The target, a glutaredoxin domain-containing protein: MGITASRSSGPRATMALSKAQAIVDANPVAIFSKTYCPYCTRVKKLFSQLGAKAKVVELDTEEDGDEIQNALAQMTGQRTVPNVFIGGKSIGGSDSTSALHSQGKLVPQLQAVKAL

The starting antibody Fv: VH: DVQLQESGPSLVKPSQTLSLTCSVTGDSDREDLWSWIRKFPGNRLEYMGYVFDPEFTDYNPSLKSRISITRDTSKNQYYLDLNSVTTEDTATYYCANVVKGYWGQGTLVTVSA VL: DIVLTQSPATLSVTPGNSVSLSCRASQSVSRLLHWYQQKSHESPRLLIKYGSRLNSGIPSRFRGRGRGTRFRLSINSVETEDFGMYFCQQVHGVHFTFGGGTKLEIK

Backbone model:
Amino acid sequence: MGITASRSSGPRATMALSKAQAIVDANPVAIFSKTYCPYCTRVKKLFSQLGAKAKVVELDTEEDGDEIQNALAQMTGQRTVPNVFIGGKSIGGSDSTSALHSQGKLVPQLQAVKAL
Amino acid sequence: DVQLQESGPSLVKPSQTLSLTCSVTGDSDREDLWSWIRKFPGNRLEYMGYVFDPEFTDYNPSLKSRISITRDTSKNQYYLDLNSVTTEDTATYYCANVVKGYWGQGTLVTVSA
Amino acid sequence: DIVLTQSPATLSVTPGNSVSLSCRASQSVSRLLHWYQQKSHESPRLLIKYGSRLNSGIPSRFRGRGRGTRFRLSINSVETEDFGMYFCQQVHGVHFTFGGGTKLEIK
Repeated sequence: MGITASRSSGPRATMALSKAQAIVDANPVAIFSKTYCPYCTRVKKLFSQLGAKAKVVELDTEEDGDEIQNALAQMTGQRTVPNVFIGGKSIGGSDSTSALHSQGKLVPQLQAVKAL
Repeated sequence: DVQLQESGPSLVKPSQTLSLTCSVTGDSDREDLWSWIRKFPGNRLEYMGYVFDPEFTDYNPSLKSRISITRDTSKNQYYLDLNSVTTEDTATYYCANVVKGYWGQGTLVTVSA
Repeated sequence: DIVLTQSPATLSVTPGNSVSLSCRASQSVSRLLHWYQQKSHESPRLLIKYGSRLNSGIPSRFRGRGRGTRFRLSINSVETEDFGMYFCQQVHGVHFTFGGGTKLEIK
């Protein structure tokens, strides 16, 4: 009963984990977002201003968005949005992304995965 | 289940500050949007502003000089302060998460001398 | 701000008949439009999310459609419990404006 008592162990949870991983694997940059989240808007604007290509998934508009968000928490330890992946690796949220940019580290990472 | 409840005075005098509290109970996301809406006589709804956890706020431009929305994370409470009220601020005030559809019962506030 | 114009202002209907309510936005809101019902002395009740997605617990006689600037809410076979106010709300921008409402009343 232990793992099956977890909200992440049902058929819907397994499908959402596979879907989240597939999106992360298929896209050099993936941004998991909500349309109404101002921190998500900041991140999307930053990537747009840099001219970076990013796959944006607006979890609030997806029927399985809650399950995907739970899967992201399982994969990364972060349930909050934005949740940003570069080259299949989570770089965190808005604060982390902005910090990487101000340190001059964001653009090289984007170039390394050919998102720039 | 998330539940919201407004509390505060039902009568406020012109030029005073209207202060209301929203108490939130039940499970909620840390990255959630908590807003204040008011309904005027005649059934017009006005979106007043919101706080998005942990610290982002935004206000309806028509109210920006008079409105403040704040929070106390230890009490899971959200506050509306509306300064310099007039009789035109008479309305039913709601706290809500308008994206997820969670609403308080509403509290009628009358501004009258 | 994005202005939402609802029509008609009032709709009179006999229970059992179907109705359609309109909401027009002054600029595109994509699919980021919600529909609310508010009965007398009750809080607003979320019916439709994101243009067309039925909210949990809402009867399937409610249907939303549209995107961009033109949205409709349909109620198939109106029941007596459906009378009240209906509002559209956009969640596209930072100021989540409401339409003026449509009153659904018994004919």

The site has three parts. Target Thr35 through Tyr39 run from a loop into a helix and mostly face the heavy chain. The acidic stretch from target Asp60 to Glu63 faces the light chain, and the loop carrying target Arg79, Thr80 and Val81 meets CDR-H1. Numbering is sequential along each chain, with no antibody scheme applied.

All structures and binding outcomes here are computed, not measured. Each variant is compared with the parent sequence, meaning the best design up to that point.

## Variant 1: heavy 29 and 99

Heavy D29E + V99Y lengthens the aspartate that forms a salt bridge with target Arg79 and enlarges the valine resting on target Tyr36. As long as this pair is included, the binder is predicted to fall far short of the parent sequence. No reliable pose emerges, so crowding by the new tyrosine is only a guess.

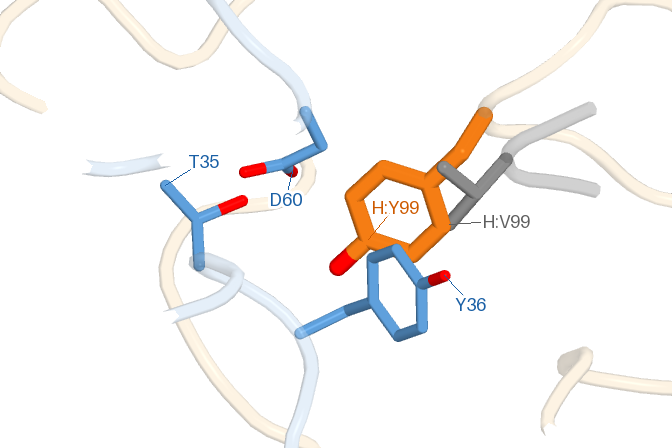
Heavy V99Y near target Thr35, Tyr36 and Asp60, with the old side chain gray, the new one orange and the target blue. Each close-up shows one of several predicted models, with close polar atoms joined by dashes; a bond that most other predictions lack is treated as absent in the text.

## Variant 2: heavy 52 and 99

Heavy F52I + V99I replaces the ring spanning target Tyr36, Cys37, Pro38 and Tyr39, and adds a carbon to the valine on target Tyr36. Predicted binding after the change: greatly reduced. The binder cannot be placed with confidence. Plausibly a branched isoleucine cannot cover the surface that a flat ring does.

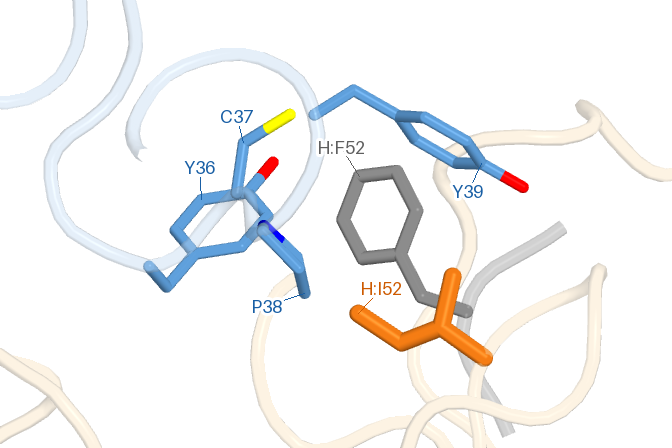
Heavy F52I beside target Tyr36 through Tyr39.

## Variant 3: light 32 and 50

In light L32Y + Y50I, the outgoing leucine touches target Thr35, while the outgoing tyrosine hydrogen-bonds to target Asp60 and lies against Asp60 and Thr61. Built from the parent sequence, this variant is modelled as much the weaker binder. Its pose is uncertain, but isoleucine has no hydroxyl to offer, which may contribute.

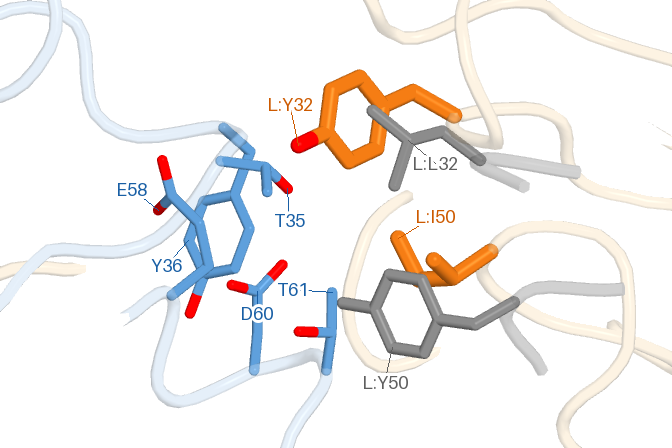
Light L32Y + Y50I with target Thr35, Tyr36, Asp60 and Thr61.

## Variant 4: heavy 29 and 56

Heavy D29L + F56L removes the charge paired with target Arg79 and the ring covering target Pro38 and Tyr39. With these introduced, predicted affinity falls sharply. There is no dependable structure to inspect, and either loss could be responsible.

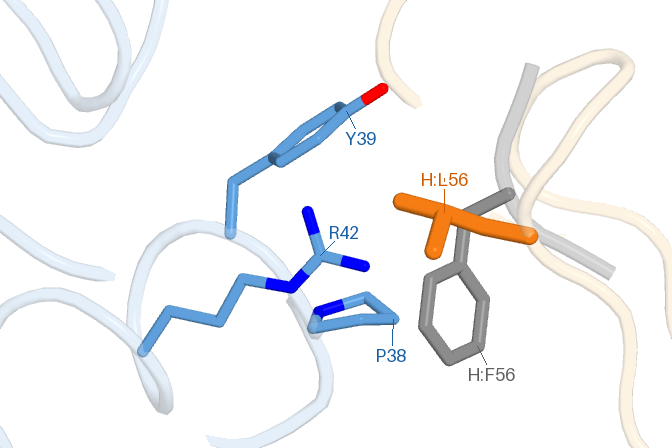
Heavy F56L near target Pro38, Tyr39 and Arg42.

## Variant 5: heavy 52 and light 53

Heavy F52G + light R53K strips away the side chain over target Tyr36 through Tyr39 and swaps the arginine that hydrogen-bonds to the backbone of target Thr61 and Glu62. If both are introduced, the computed verdict is severe impairment. The complex has no well-defined arrangement. Glycine probably leaves a cavity, and lysine keeps the charge without arginine's spread of hydrogen-bond donors.

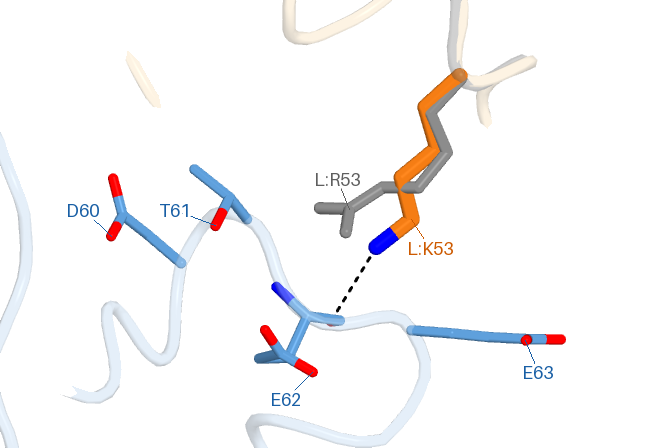
Light R53K alongside target Asp60 through Glu63.

## Variant 6: heavy 33 and 50

Heavy L33A + Y50A trims a leucine on target Tyr36 and a tyrosine that only grazes target Pro38. With both alanines included, the binder is expected to underperform the parent sequence.

Neither alanine holds a steady contact. Heavy Phe52 loses target Cys37 and Tyr39, and heavy Glu31 loses its bond to the target Val81 backbone. Instead, heavy Asp29 and Glu31 engage target Lys34, and light Val94 meets target Pro38. The larger side chains may therefore help hold the interface in register.

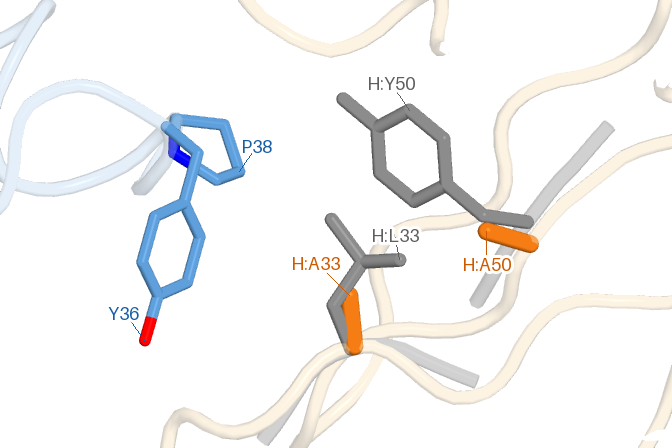
Heavy L33A + Y50A with target Tyr36 and Pro38.

## Variant 7: heavy 56, light 32 and 50

Heavy F56V + light L32H + light Y50N alters the contacts with target Pro38 and Tyr39, Thr35, and Asp60 and Thr61, respectively. Modelled binding afterwards: far weaker. No trustworthy pose results, though exchanging aromatic rings for small side chains likely costs packing surface.

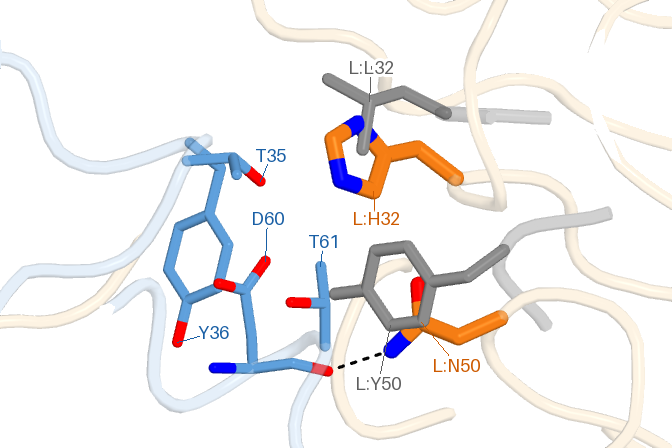
Light L32H + Y50N near target Thr35, Tyr36, Asp60 and Thr61.

## Variant 8: heavy 31 and 33, light 53

Heavy E31D + heavy L33W + light R53Q shortens a glutamate that touches target Thr80 and hydrogen-bonds to target Gln69 and the Val81 backbone. It also replaces the leucine on target Tyr36 and the arginine at target Thr61 and Glu62. This variant is predicted to be a much weaker binder, so the starting design remains the parent sequence. Without a credible pose, shorter reach, extra bulk and lost charge are all possible causes.

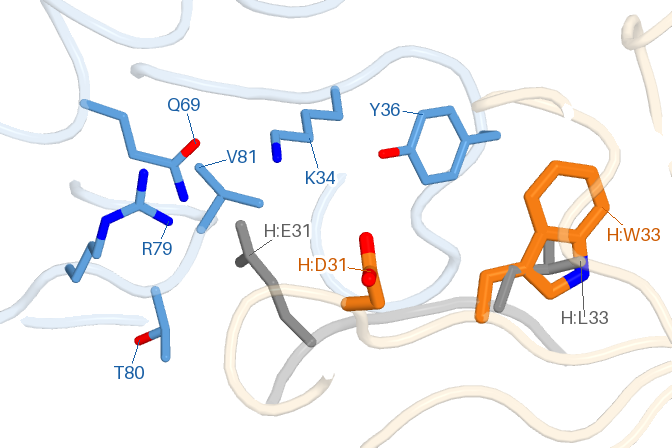
Heavy E31D + L33W laid onto the parent sequence's pose, near target Tyr36, Gln69, Thr80 and Val81.

## Variant 9: heavy 33 and 99

Heavy L33R + V99P changes a leucine and a valine that both lean on target Tyr36. With the pair introduced, predicted affinity rises, and this becomes the parent sequence. Both new residues still lie against target Tyr36, so the contacts do not explain the gain. Proline may stiffen CDR-H3 while staying compact, but its effect cannot be separated from the arginine's.

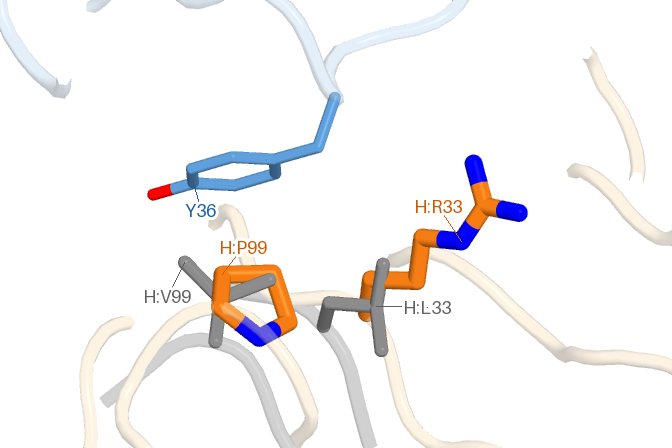
Heavy L33R + V99P around target Tyr36.

## Variant 10: light 50 and 53

Light Y50R + R53Y exchanges the tyrosine on target Asp60 and Thr61 with the arginine, which now bonds to the backbone of those residues and touches target Glu63. If the swap is made, the prediction is a large loss of binding.

Light Arg50 bonds to the target Asp60 backbone and touches Thr61, but light Tyr53 merely brushes target Glu63. Net charge is unchanged, suggesting that the placement of ring and donors matters.

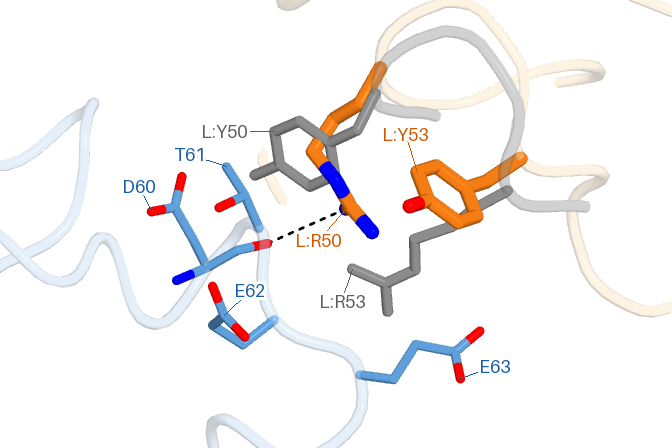
Light Y50R + R53Y facing target Asp60 through Glu63.

## Variant 11: heavy 31 and 33, light 53

Heavy E31A + heavy R33K + light R53I replaces the glutamate at target Thr80 and Val81, the arginine on target Tyr36 and the arginine at the acidic stretch. As long as these are included, predicted binding trails the parent sequence.

Heavy Lys33 keeps target Tyr36 and light Ile53 keeps target Glu63, but heavy Ala31 has no lasting contact. The hydrogen bonds from heavy 31 and light 53 to the target backbone are gone, a likely source of the loss. Heavy Glu55 newly touches target Tyr39, apparently without compensating.

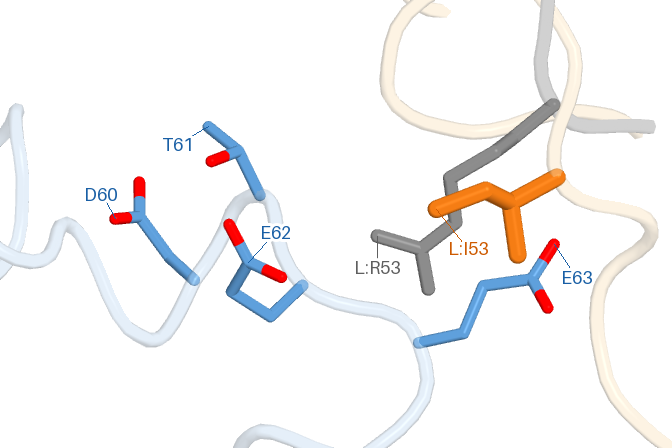
Light R53I beside target Asp60 through Glu63.

## Variant 12: light 31 and 53

Light R31M + R53D removes an arginine that hydrogen-bonds to target Thr61 and pairs with target Glu62, and reverses the charge beside target Asp60, Thr61 and Glu63. Computed binding after these replacements: sharply reduced. Neither new residue stays in contact, although heavy Asp29 gains a salt bridge to target Lys34. The acidic stretch presumably loses its attraction to the arginines and repels the aspartate.

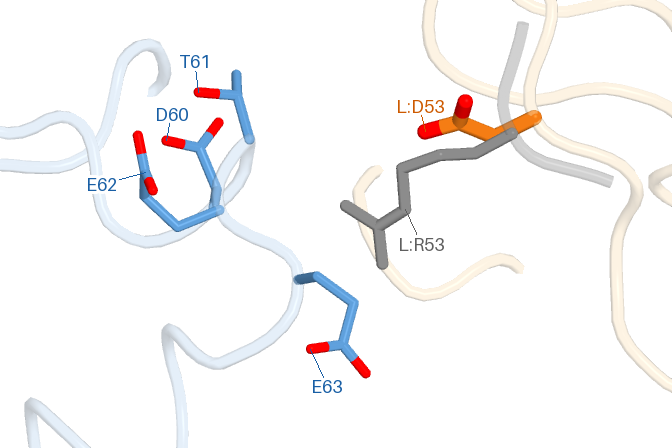
Light R53D with target Asp60 through Glu63.

## Variant 13: heavy 31 and 33, light 93

Heavy E31Q + heavy R33I + light G93N changes the glutamate at target Thr80 and Val81, the arginine on target Tyr36 and a glycine with no regular target contact. The variant is modelled as the stronger binder and becomes the parent sequence.

Heavy Gln31 keeps target Thr80 and the Val81 backbone bond, and now also packs against Val81. Heavy Ile33 stays on target Tyr36, light Asn93 finds no steady partner, and heavy Phe56 loses target Tyr39. A neutral amide may be easier to bury than a carboxylate, though no replacement is isolated here.

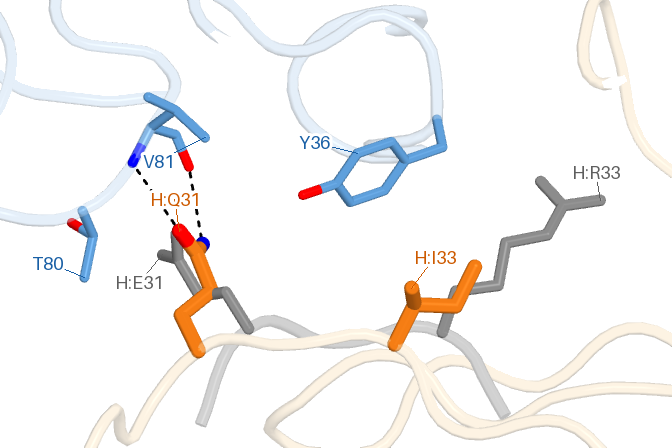
Heavy E31Q + R33I with target Tyr36, Thr80 and Val81.

## Variant 14: heavy 29 and light 96

Heavy D29E + light F96R replaces an aspartate that by now has no stable target contact and a phenylalanine that skims target Tyr36. With these introduced, predicted affinity rises, and both are carried forward.

Heavy Glu29 restores the salt bridge to target Arg79, probably through its longer reach, while light Arg96 only skims target Tyr36. Heavy D29E also appears in variant 1, so that loss more likely reflects heavy V99Y or the different background.

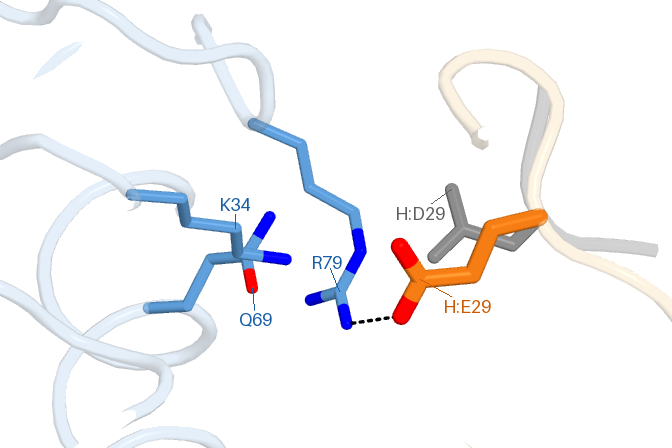
Heavy D29E near target Lys34, Gln69 and Arg79.

## Variant 15: heavy 52 and light 50

Heavy F52R + light Y50F puts a charge in place of the ring over target Tyr36 through Tyr39 and removes the hydroxyl from the tyrosine bonded to target Asp60. If both go in, the computed verdict is major impairment. No convincing pose is found. Arginine probably suits that largely nonpolar patch poorly, and the missing hydroxyl may add to the cost.

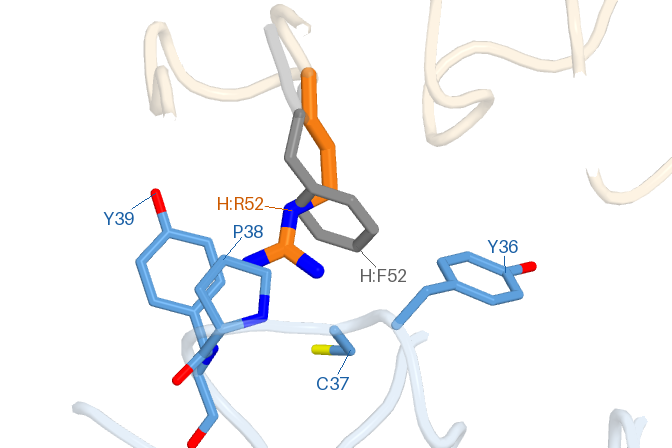
Heavy F52R laid onto the parent sequence's pose, beside target Tyr36 through Tyr39.

## Variant 16: heavy 30 and light 95

Heavy R30E + light H95T changes residues that have no consistent contact with the target. With this pair included, the binder is predicted to outbind the parent sequence, and both are kept. Heavy Glu30 now rests on target Thr80, while light Thr95 remains unengaged. The charge reversal may also suit nearby target Arg79, although heavy Glu30 forms no salt bridge with it.

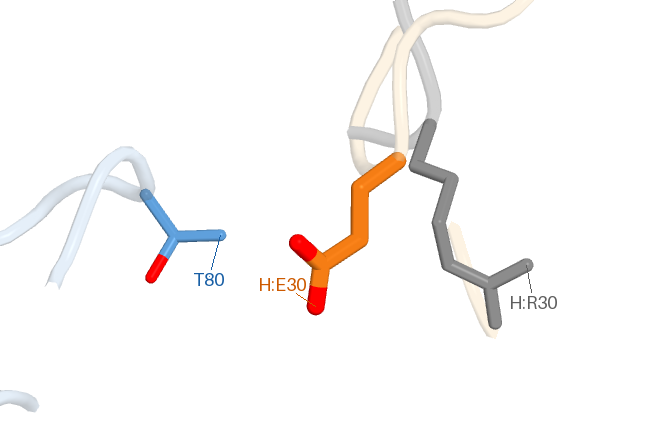
Heavy R30E beside target Thr80.

## What the predictions favor

Variant 16 is the best design overall, with far better predicted binding than the start and a confidently modelled interface. It carries heavy D29E + R30E + E31Q + L33I + V99P and light G93N + H95T + F96R.

Its sequence: VH: DVQLQESGPSLVKPSQTLSLTCSVTGDSEEQDIWSWIRKFPGNRLEYMGYVFDPEFTDYNPSLKSRISITRDTSKNQYYLDLNSVTTEDTATYYCANVPKGYWGQGTLVTVSA VL: DIVLTQSPATLSVTPGNSVSLSCRASQSVSRLLHWYQQKSHESPRLLIKYGSRLNSGIPSRFRGRGRGTRFRLSINSVETEDFGMYFCQQVHNVTRTFGGGTKLEIK

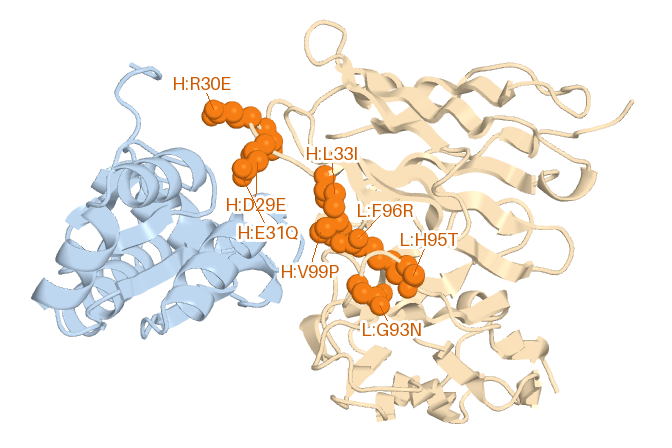
The final complex, with the target pale blue, the binder pale orange and side chains that differ from the start as orange spheres.

Every variant combines replacements, so preferences at single positions are inferences. Over target Tyr36 through Tyr39, the predictions favor aromatic rings at heavy 52 and 56, with heavy Ile33 and Pro99 against Tyr36. At the target's acidic stretch they favor light Tyr50 and arginines at light 31 and 53. Along target Arg79 through Val81, they favor glutamates at heavy 29 and 30 and a glutamine at heavy 31 that reaches the backbone.

They argue against replacing those rings, putting alanine or tryptophan at heavy 33, enlarging heavy 99, shortening heavy 31, or facing the acidic stretch with a negative charge.